# Reviewing a nanobody interface with a DUF2258 protein

The site on this DUF2258 domain-containing protein from Nitrososphaerota posed a mixed chemical problem. Its largely helical surface set charged arginines beside aromatic rings and small alanines, so a binder had to cover nonpolar patches without leaving polar groups buried and unpaired. All structures and binding outcomes described here were computed, not measured.

Target sequence: MPKLQTGTVIVGYYATKIRRALFAQNRELLKTGQLEASEVARAAGELNQKLYTALVEKLVLSKGDIVRVEIEYTVENSKIIWNFDSLKVGVYRRVDPDTVEAALKAIRQEKLQVEANG

Starting nanobody: QVQLQQSGGGLVQAGGSLRLSCAASGRTFSDYPMGWFRQAPGKEREFVGGIEDVGDYTTYADSVRGRFTISRDDAKATVYLQMNSLKPEDTAVYYCATPSLYHSYVYDGRHLIWGQGTQVTVSS

Backbone model:
Amino acid sequence: MPKLQTGTVIVGYYATKIRRALFAQNRELLKTGQLEASEVARAAGELNQKLYTALVEKLVLSKGDIVRVEIEYTVENSKIIWNFDSLKVGVYRRVDPDTVEAALKAIRQEKLQVEANG
Amino acid sequence: QVQLQQSGGGLVQAGGSLRLSCAASGRTFSDYPMGWFRQAPGKEREFVGGIEDVGDYTTYADSVRGRFTISRDDAKATVYLQMNSLKPEDTAVYYCATPSLYHSYVYDGRHLIWGQGTQVTVSS
Repeated sequence: MPKLQTGTVIVGYYATKIRRALFAQNRELLKTGQLEASEVARAAGELNQKLYTALVEKLVLSKGDIVRVEIEYTVENSKIIWNFDSLKVGVYRRVDPDTVEAALKAIRQEKLQVEANG
Repeated sequence: QVQLQQSGGGLVQAGGSLRLSCAASGRTFSDYPMGWFRQAPGKEREFVGGIEDVGDYTTYADSVRGRFTISRDDAKATVYLQMNSLKPEDTAVYYCATPSLYHSYVYDGRHLIWGQGTQVTVSS
């Protein structure tokens, strides 16, 4: 069963990555005419629209957040059929900048304490 | 922001030819498909054809297949529509389009970014 995997990709690029991966995986079927480019585009659009609902509308991810997408599909009668039960999405949000800065202050405070006994 | 700037268009006699251009700015042009649509007076906007960002695959509406050719020049960030053997029924405002950031489907009017439109008039 064919599987589409994006690997690590920013939210701002997931749609392009999925589209390119789907075209690349089906290059031979496209070349022989067993699959039309319009069908590959339609299928990518279908998946990308559902991911938009989950990632952008529900999870409210920003363009710089990171996702990993993995889904199985079949090609039957010149159509791409997604197996949505197989859809796996990894989501990675950036830690809040103020939280990061607070942690960095600990590093700075240790340095100051060392210098004060001189 | 993505912007699509169209050029070309005008009046041409039936059987003639015309080339439309659509220059994109504001994002990496080579990462996105491009499409052409048209709208005749009193009618809904309809798909004319599209070109993918990979392999330069093209798709055309039945009404223009064999007469219209879409091409792209990634170095100039421009998509073209070459219209040959023009007929009076090709008279319309023509629009180029590209999907918005999170979408990748150029074949319907939803979630597309549009050019400003250009008039093509084919006289009999």

Residues are numbered sequentially along each chain, without an antibody numbering scheme. At the start, the binder's CDR1 loop lay against target Tyr13, Thr16, Arg19 and Arg20. CDR2 shared those arginines and extended over target Phe23, while CDR3 reached from target Ala41 to the region around Tyr14 and Tyr52. Each trial introduced mutations into the baseline, the best binder design so far, and was judged against it.

## Trial 1

Asp31Ile+Tyr105Phe was predicted to bind more weakly and was dropped. In CDR1, Asp31 had rested against target Tyr13 and Thr16 and formed a salt bridge with Arg20, whereas uncharged isoleucine only grazed them. In CDR3, Tyr105 had covered target Ala41 and Arg42, but phenylalanine merely brushed Ala41 and Gly45. Either loss could have contributed.

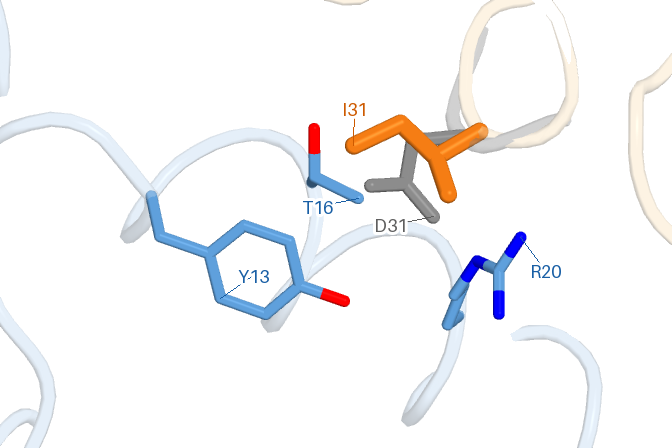
Asp31Ile is shown with the old side chain in gray, the new one in orange, and target Tyr13, Thr16 and Arg20 in blue. Each close-up shows one of several predicted models, with close polar atoms joined by dashes; only those that persist from model to model count as bonds in the text.

## Trial 2

Tyr57Ser+Thr59Pro ranked far worse than the baseline. In CDR2, Tyr57 had lain against target Phe23, Leu30 and Ala37, and Thr59 against target Ser38. The variant could not be placed reliably, so its contacts were unknown. Serine probably left the hydrophobic patch uncovered, and proline may have distorted the backbone.

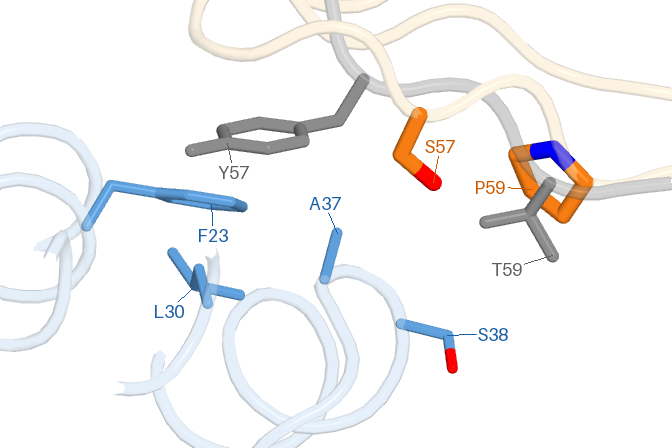
Tyr57Ser+Thr59Pro is shown with target Phe23, Leu30, Ala37 and Ser38.

## Trial 3

Glu52Ser+His111Asn was predicted to be very harmful. Binder Glu52 in CDR2 had touched target Phe23, and His111 in CDR3 had hydrogen-bonded to target Gln49. No dependable complex emerged. Both replacements had less reach, and serine also removed a negative charge near target Arg19, a plausible cost on this basic surface.

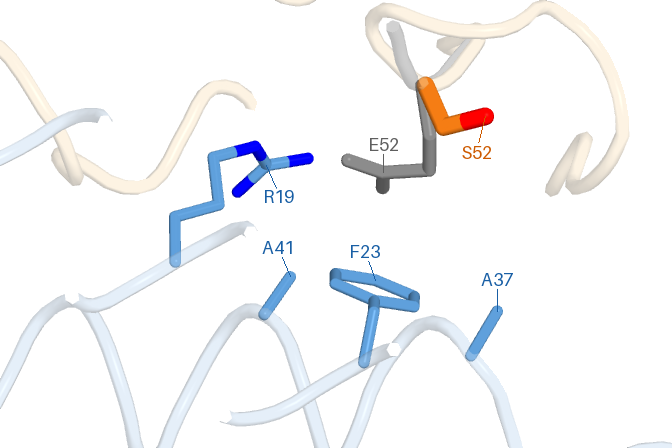
Glu52Ser is overlaid on the baseline pose beside target Arg19, Phe23, Ala37 and Ala41.

## Trial 4

With Tyr32Trp+Tyr107Phe, the nanobody was expected to be a much weaker binder. Tyr32 in CDR1 had only skimmed target Thr16, while Tyr107 in CDR3 had sat against target Ser38 and Ala41. Although both positions stayed aromatic, the binding geometry became uncertain. Tryptophan may have been too bulky, but its effect could not be separated from the loss of the hydroxyl at binder position 107.

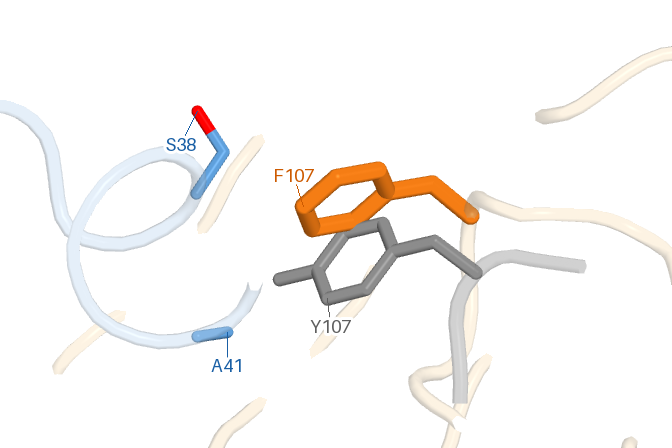
Tyr107Phe appears beside target Ser38 and Ala41.

## Trial 5

His103Phe+Ser104His, both in CDR3, ranked worse. Binder Phe103 kept the histidine's contact with target Tyr52 and added Asn48 and Gln49. However, binder Ser104 had touched target Arg19 and hydrogen-bonded to Asn48, and its replacement found no stable partner. The bond from binder His111 to target Gln49 also disappeared. The extra packing apparently did not repay the lost polar interactions.

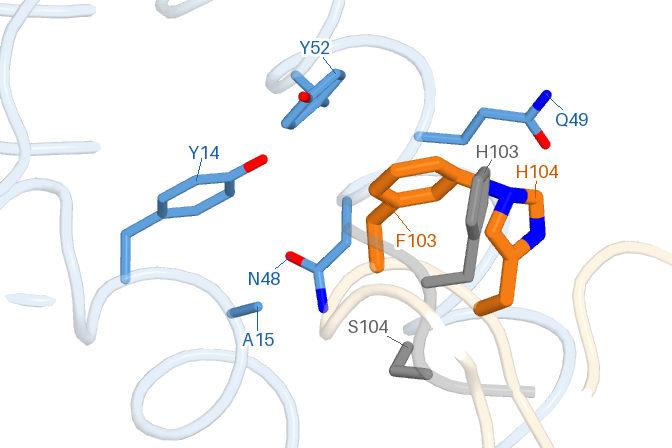
His103Phe+Ser104His is shown near target Asn48, Gln49 and Tyr52, with the old binder overlaid on the new pose.

## Trial 6

Thr59Pro+His111Arg was predicted to bind far worse. The original residues had met target Ser38 and Gln49, respectively, and the variant gave no trustworthy pose. Proline removes a backbone hydrogen-bond donor, while arginine brings length and positive charge. Both positions had already figured in unfavorable pairs, but neither had been changed alone.

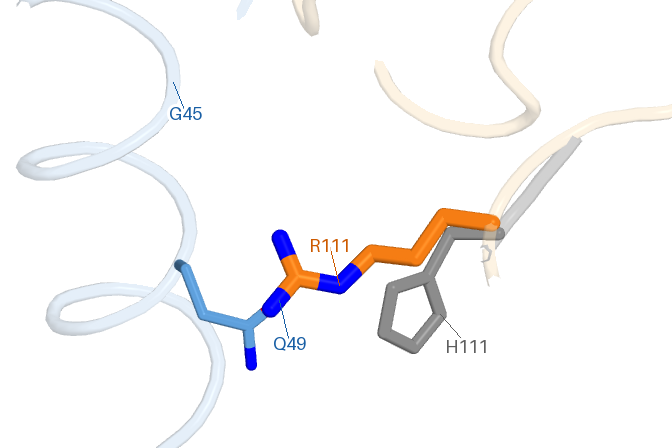
His111Arg is overlaid on the baseline pose near target Gly45 and Gln49.

## Trial 7

Asp31Val+Glu52Asp ranked far worse, leaving the starting design as the baseline. The new contacts could not be established. Valine could not have replaced the salt bridge from binder Asp31 to target Arg20, and aspartate at position 52 kept the charge but shortened the side chain that had reached target Phe23. As in trial 1, a branched hydrophobic residue at binder position 31 accompanied a poorer prediction.

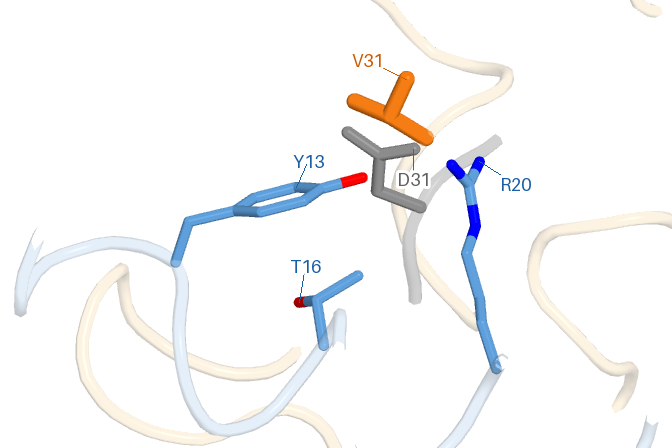
Asp31Val is drawn with target Tyr13, Thr16 and Arg20.

## Trial 8

Asp31Glu+Tyr32Glu was predicted to bind more tightly and became the baseline. Binder Glu31 gave up the salt bridge to target Arg20, but hydrogen-bonded to Tyr13 while lying against it and made a backbone hydrogen bond with Arg19. Where the tyrosine had scarcely reached target Thr16, binder Glu32 packed against it, hydrogen-bonded to it and formed a salt bridge with Arg19.

Elsewhere, binder Tyr102 gained contact with target Gly12 and a backbone hydrogen bond with Tyr14, and binder Ser104 met target Ala15. Hydrogen bonds from binder Ser30 to target Arg20 and from binder His111 to target Gln49 were lost. The flexible acids seemed to suit this polar, basic patch well enough to outweigh those losses.

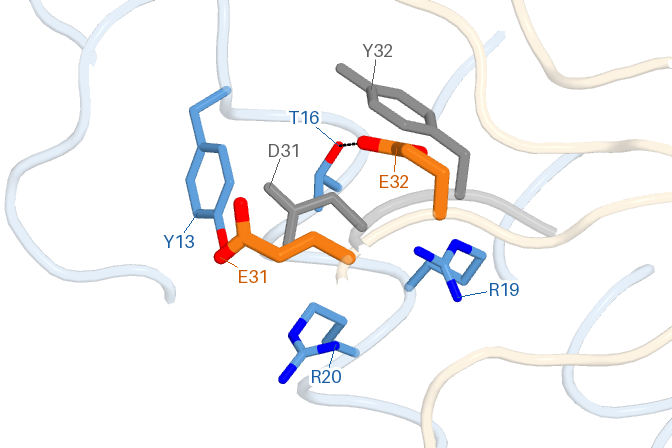
Asp31Glu+Tyr32Glu is shown with target Tyr13, Thr16, Arg19 and Arg20.

## Trial 9

Asp56Gly+Tyr107Lys was predicted to be helpful, and both mutations were carried forward. Position 56 in CDR2 had no lasting target contact before or after, and binder Lys107 gave up the tyrosine's contact with target Ala41 without finding another. The recently gained packing against target Gly12 and Ala15 also went. The contacts did not explain this improvement.

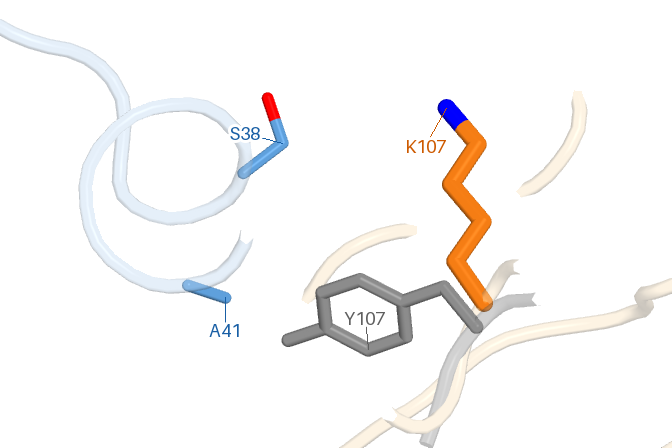
Tyr107Lys appears beside target Ser38 and Ala41.

## Trial 10

Val54Ile+Tyr105Phe was expected to make a much weaker binder and was set aside. In CDR2, Ile54 met target Arg20 and Phe23 as valine had. Binder Tyr105 had covered target Ala41, Arg42 and Gly45, but phenylalanine only grazed Ala41, and binder Ser104 lost contact with target Arg19. The resemblance to trial 1 suggested that the tyrosine hydroxyl helped seat CDR3, although a cost from isoleucine remained possible.

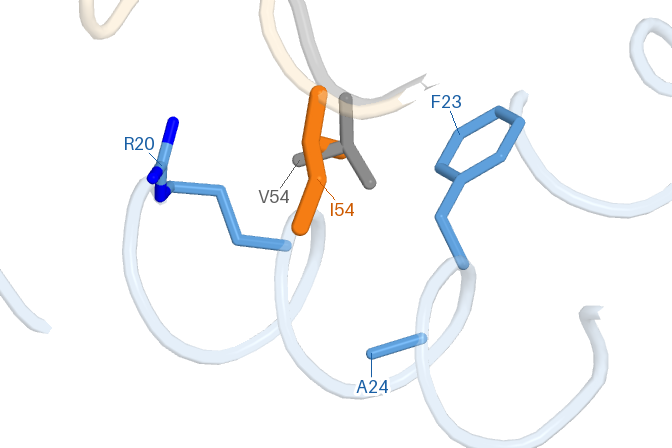
Val54Ile is drawn with target Arg20, Phe23 and Ala24.

## Trial 11

Glu32Asp+Asp53Lys ranked far worse. Binder Glu32 had engaged target Thr16 and Arg19, and Asp53 in CDR2 had formed salt bridges with target Arg19 and Arg20. No reliable arrangement was found for the variant. Repulsion between lysine and the arginines was a likely cause, perhaps compounded by the shorter acid in CDR1.

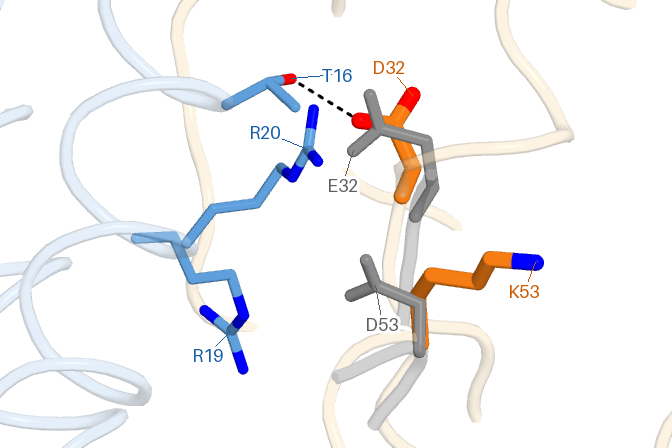
Glu32Asp+Asp53Lys is shown with target Thr16, Arg19 and Arg20.

## Trial 12

Tyr57Phe+Val106Ile was predicted to bind better and became the baseline. Binder Phe57 kept target Phe23 and Leu30, left Ala37, and reached Arg27 and Lys31, whose long aliphatic stems may suit a nonpolar ring. Binder Val54 gained target Ala24, while binder Tyr102 regained target Gly12 and hydrogen-bonded to the backbone of Lys63. Position 106 in CDR3 made no persistent contact in either form, though it could have helped indirectly.

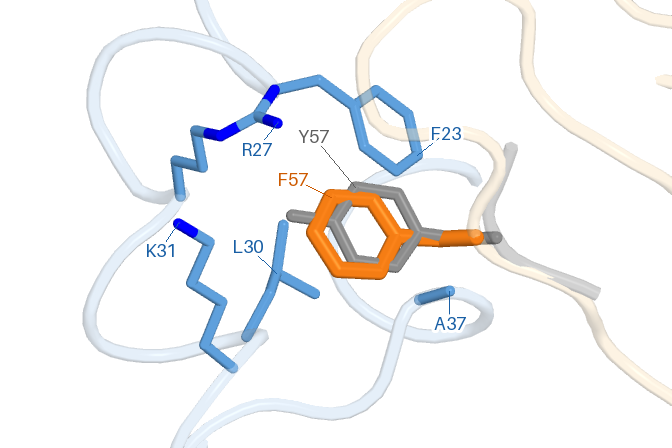
Tyr57Phe appears among target Phe23, Arg27, Leu30, Lys31 and Ala37.

## Trial 13

Asp53Asn+Tyr105Arg was predicted to be very harmful. Asparagine neutralized the acid paired with target Arg19 and Arg20, and arginine replaced the ring lying over target Ala41, Arg42 and Gly45. The resulting pose was uncertain, but both mutations made the binder more positive opposite target arginines, suggesting an electrostatic penalty.

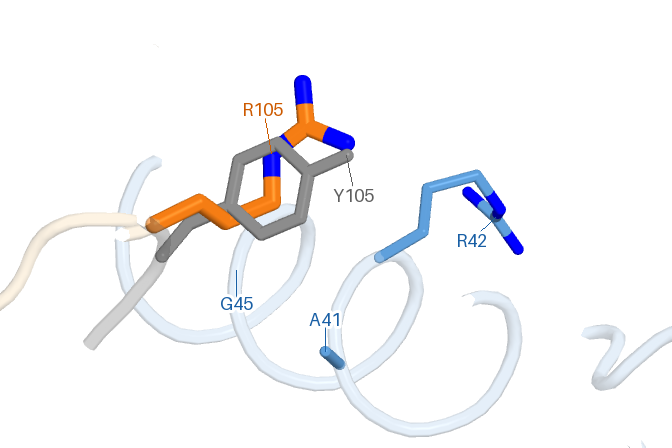
Tyr105Arg is drawn with target Ala41, Arg42 and Gly45.

## Trial 14

With Glu31Phe+His111Met, the design was predicted to bind far more weakly. No credible complex was obtained. Phenylalanine could not reproduce the side-chain hydrogen bond from binder Glu31 to target Tyr13. Since binder His111 by then only brushed target Gln49, the CDR1 mutation seemed the likelier cause.

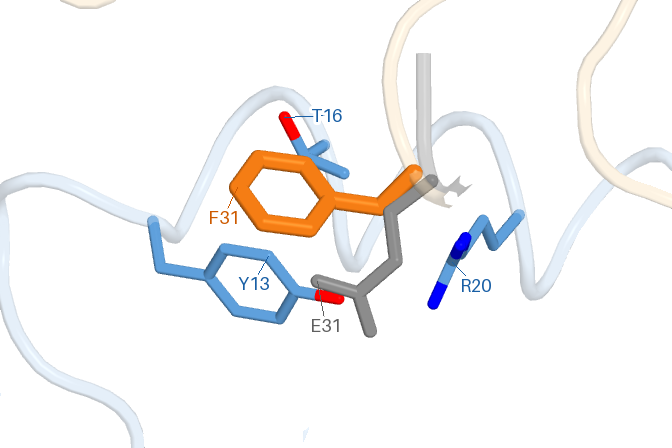
Glu31Phe is shown beside target Tyr13, Thr16 and Arg20.

## Trial 15

Phe57Tyr+Tyr102Leu ranked far worse. Binder Phe57 had covered the patch around target Phe23, and binder Tyr102 had nestled among target Val11, Gly12, Tyr14, Tyr52, Val56 and Lys63. The variant had no well-defined placement. Because earlier baselines had accommodated Tyr57, suspicion fell mainly on leucine, which lacked both the ring and a hydroxyl for the target Lys63 backbone.

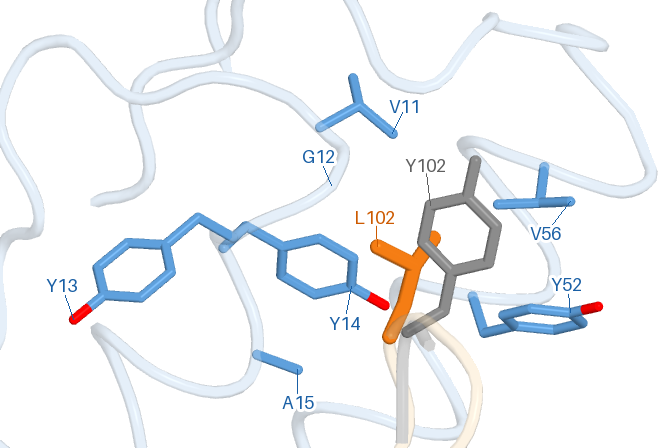
Tyr102Leu appears among target Val11, Gly12, Tyr14, Tyr52 and Val56.

## Trial 16

Glu52Trp+His103Met was expected to give a far weaker binder. In this baseline, binder Glu52 formed a salt bridge with target Arg19 as well as touching Phe23, and binder His103 leaned on target Tyr52. The new contacts were unresolved. Trading an acid for a bulky ring may have disrupted CDR2, and methionine may have matched the target tyrosine less well.

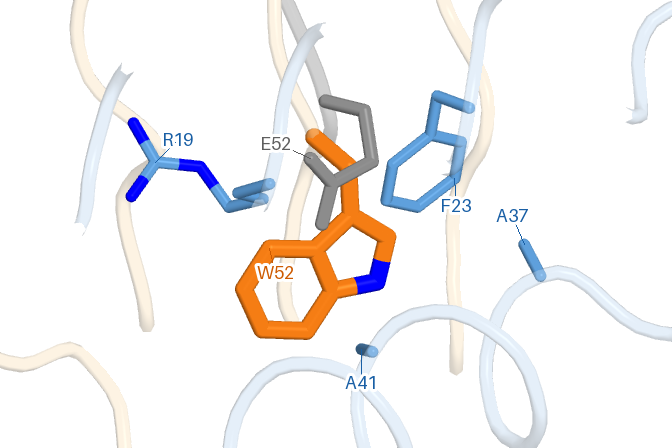
Glu52Trp is drawn with target Arg19, Phe23, Ala37 and Ala41.

## Trial 17

Asp53Glu+Tyr105Arg was predicted to bind much worse, and the baseline stood. The complex could not be modelled with confidence. Glutamate preserved the charge facing target Arg19 and Arg20 but lengthened the side chain, while arginine again replaced the ring beside target Arg42. As trial 13 shared Tyr105Arg, that mutation could have explained both results, leaving the tolerance of binder position 53 unsettled.

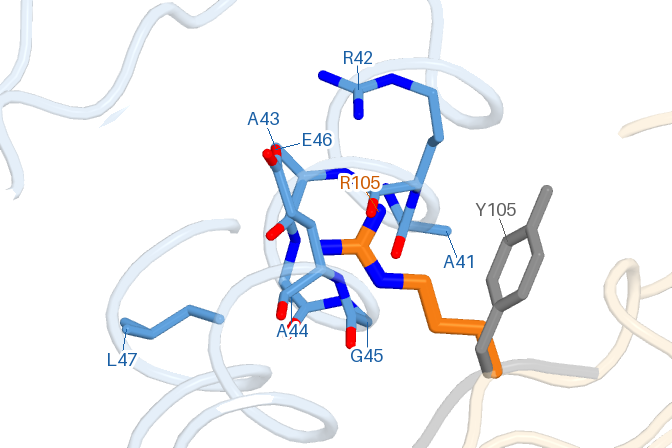
Tyr105Arg is overlaid on the baseline pose along target residues Ala41 to Leu47.

## The resulting design

The best design came from trial 12 and carried Asp31Glu+Tyr32Glu+Asp56Gly+Tyr57Phe+Val106Ile+Tyr107Lys. It ranked far better than the start, and its interface was predicted with confidence.

Final nanobody: QVQLQQSGGGLVQAGGSLRLSCAASGRTFSEEPMGWFRQAPGKEREFVGGIEDVGGFTTYADSVRGRFTISRDDAKATVYLQMNSLKPEDTAVYYCATPSLYHSYIKDGRHLIWGQGTQVTVSS

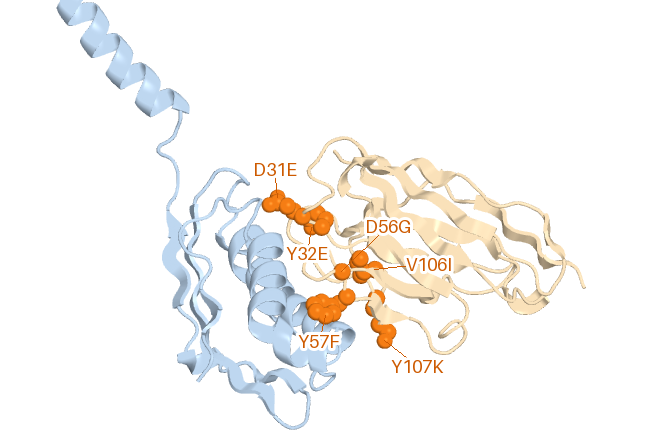
The whole final complex is shown with the target in pale blue, the binder in pale orange, and side chains that differ from the start as orange spheres.

## What this target wants from a binder

The predictions favored an acidic cluster around target Arg19 and Arg20, with binder Glu32, Glu52 and Asp53 supplying salt bridges and binder Glu31 hydrogen-bonding to target Tyr13. Next to it, they favored nonpolar cover for target Phe23 and its neighbors, provided by binder Val54 and Phe57.

In CDR3, the preferred designs kept Tyr102 among target Val11, Tyr14, Tyr52 and Val56, and a ring at binder position 103 against target Tyr52. They also kept the small, polar binder Ser104 at target Asn48, and binder Tyr105 over target Ala41, Arg42 and Gly45. Binder positions 56, 106 and 107 accepted changes and ended without steady contacts.

Mutations always came in pairs, so each single-position preference remained an inference. On that evidence, the predictions argued against hydrophobic residues at binder position 31, removing or reversing charge in the acidic cluster, proline at 59, losing the rings at 57 or 102, and replacing Tyr105 with phenylalanine or arginine.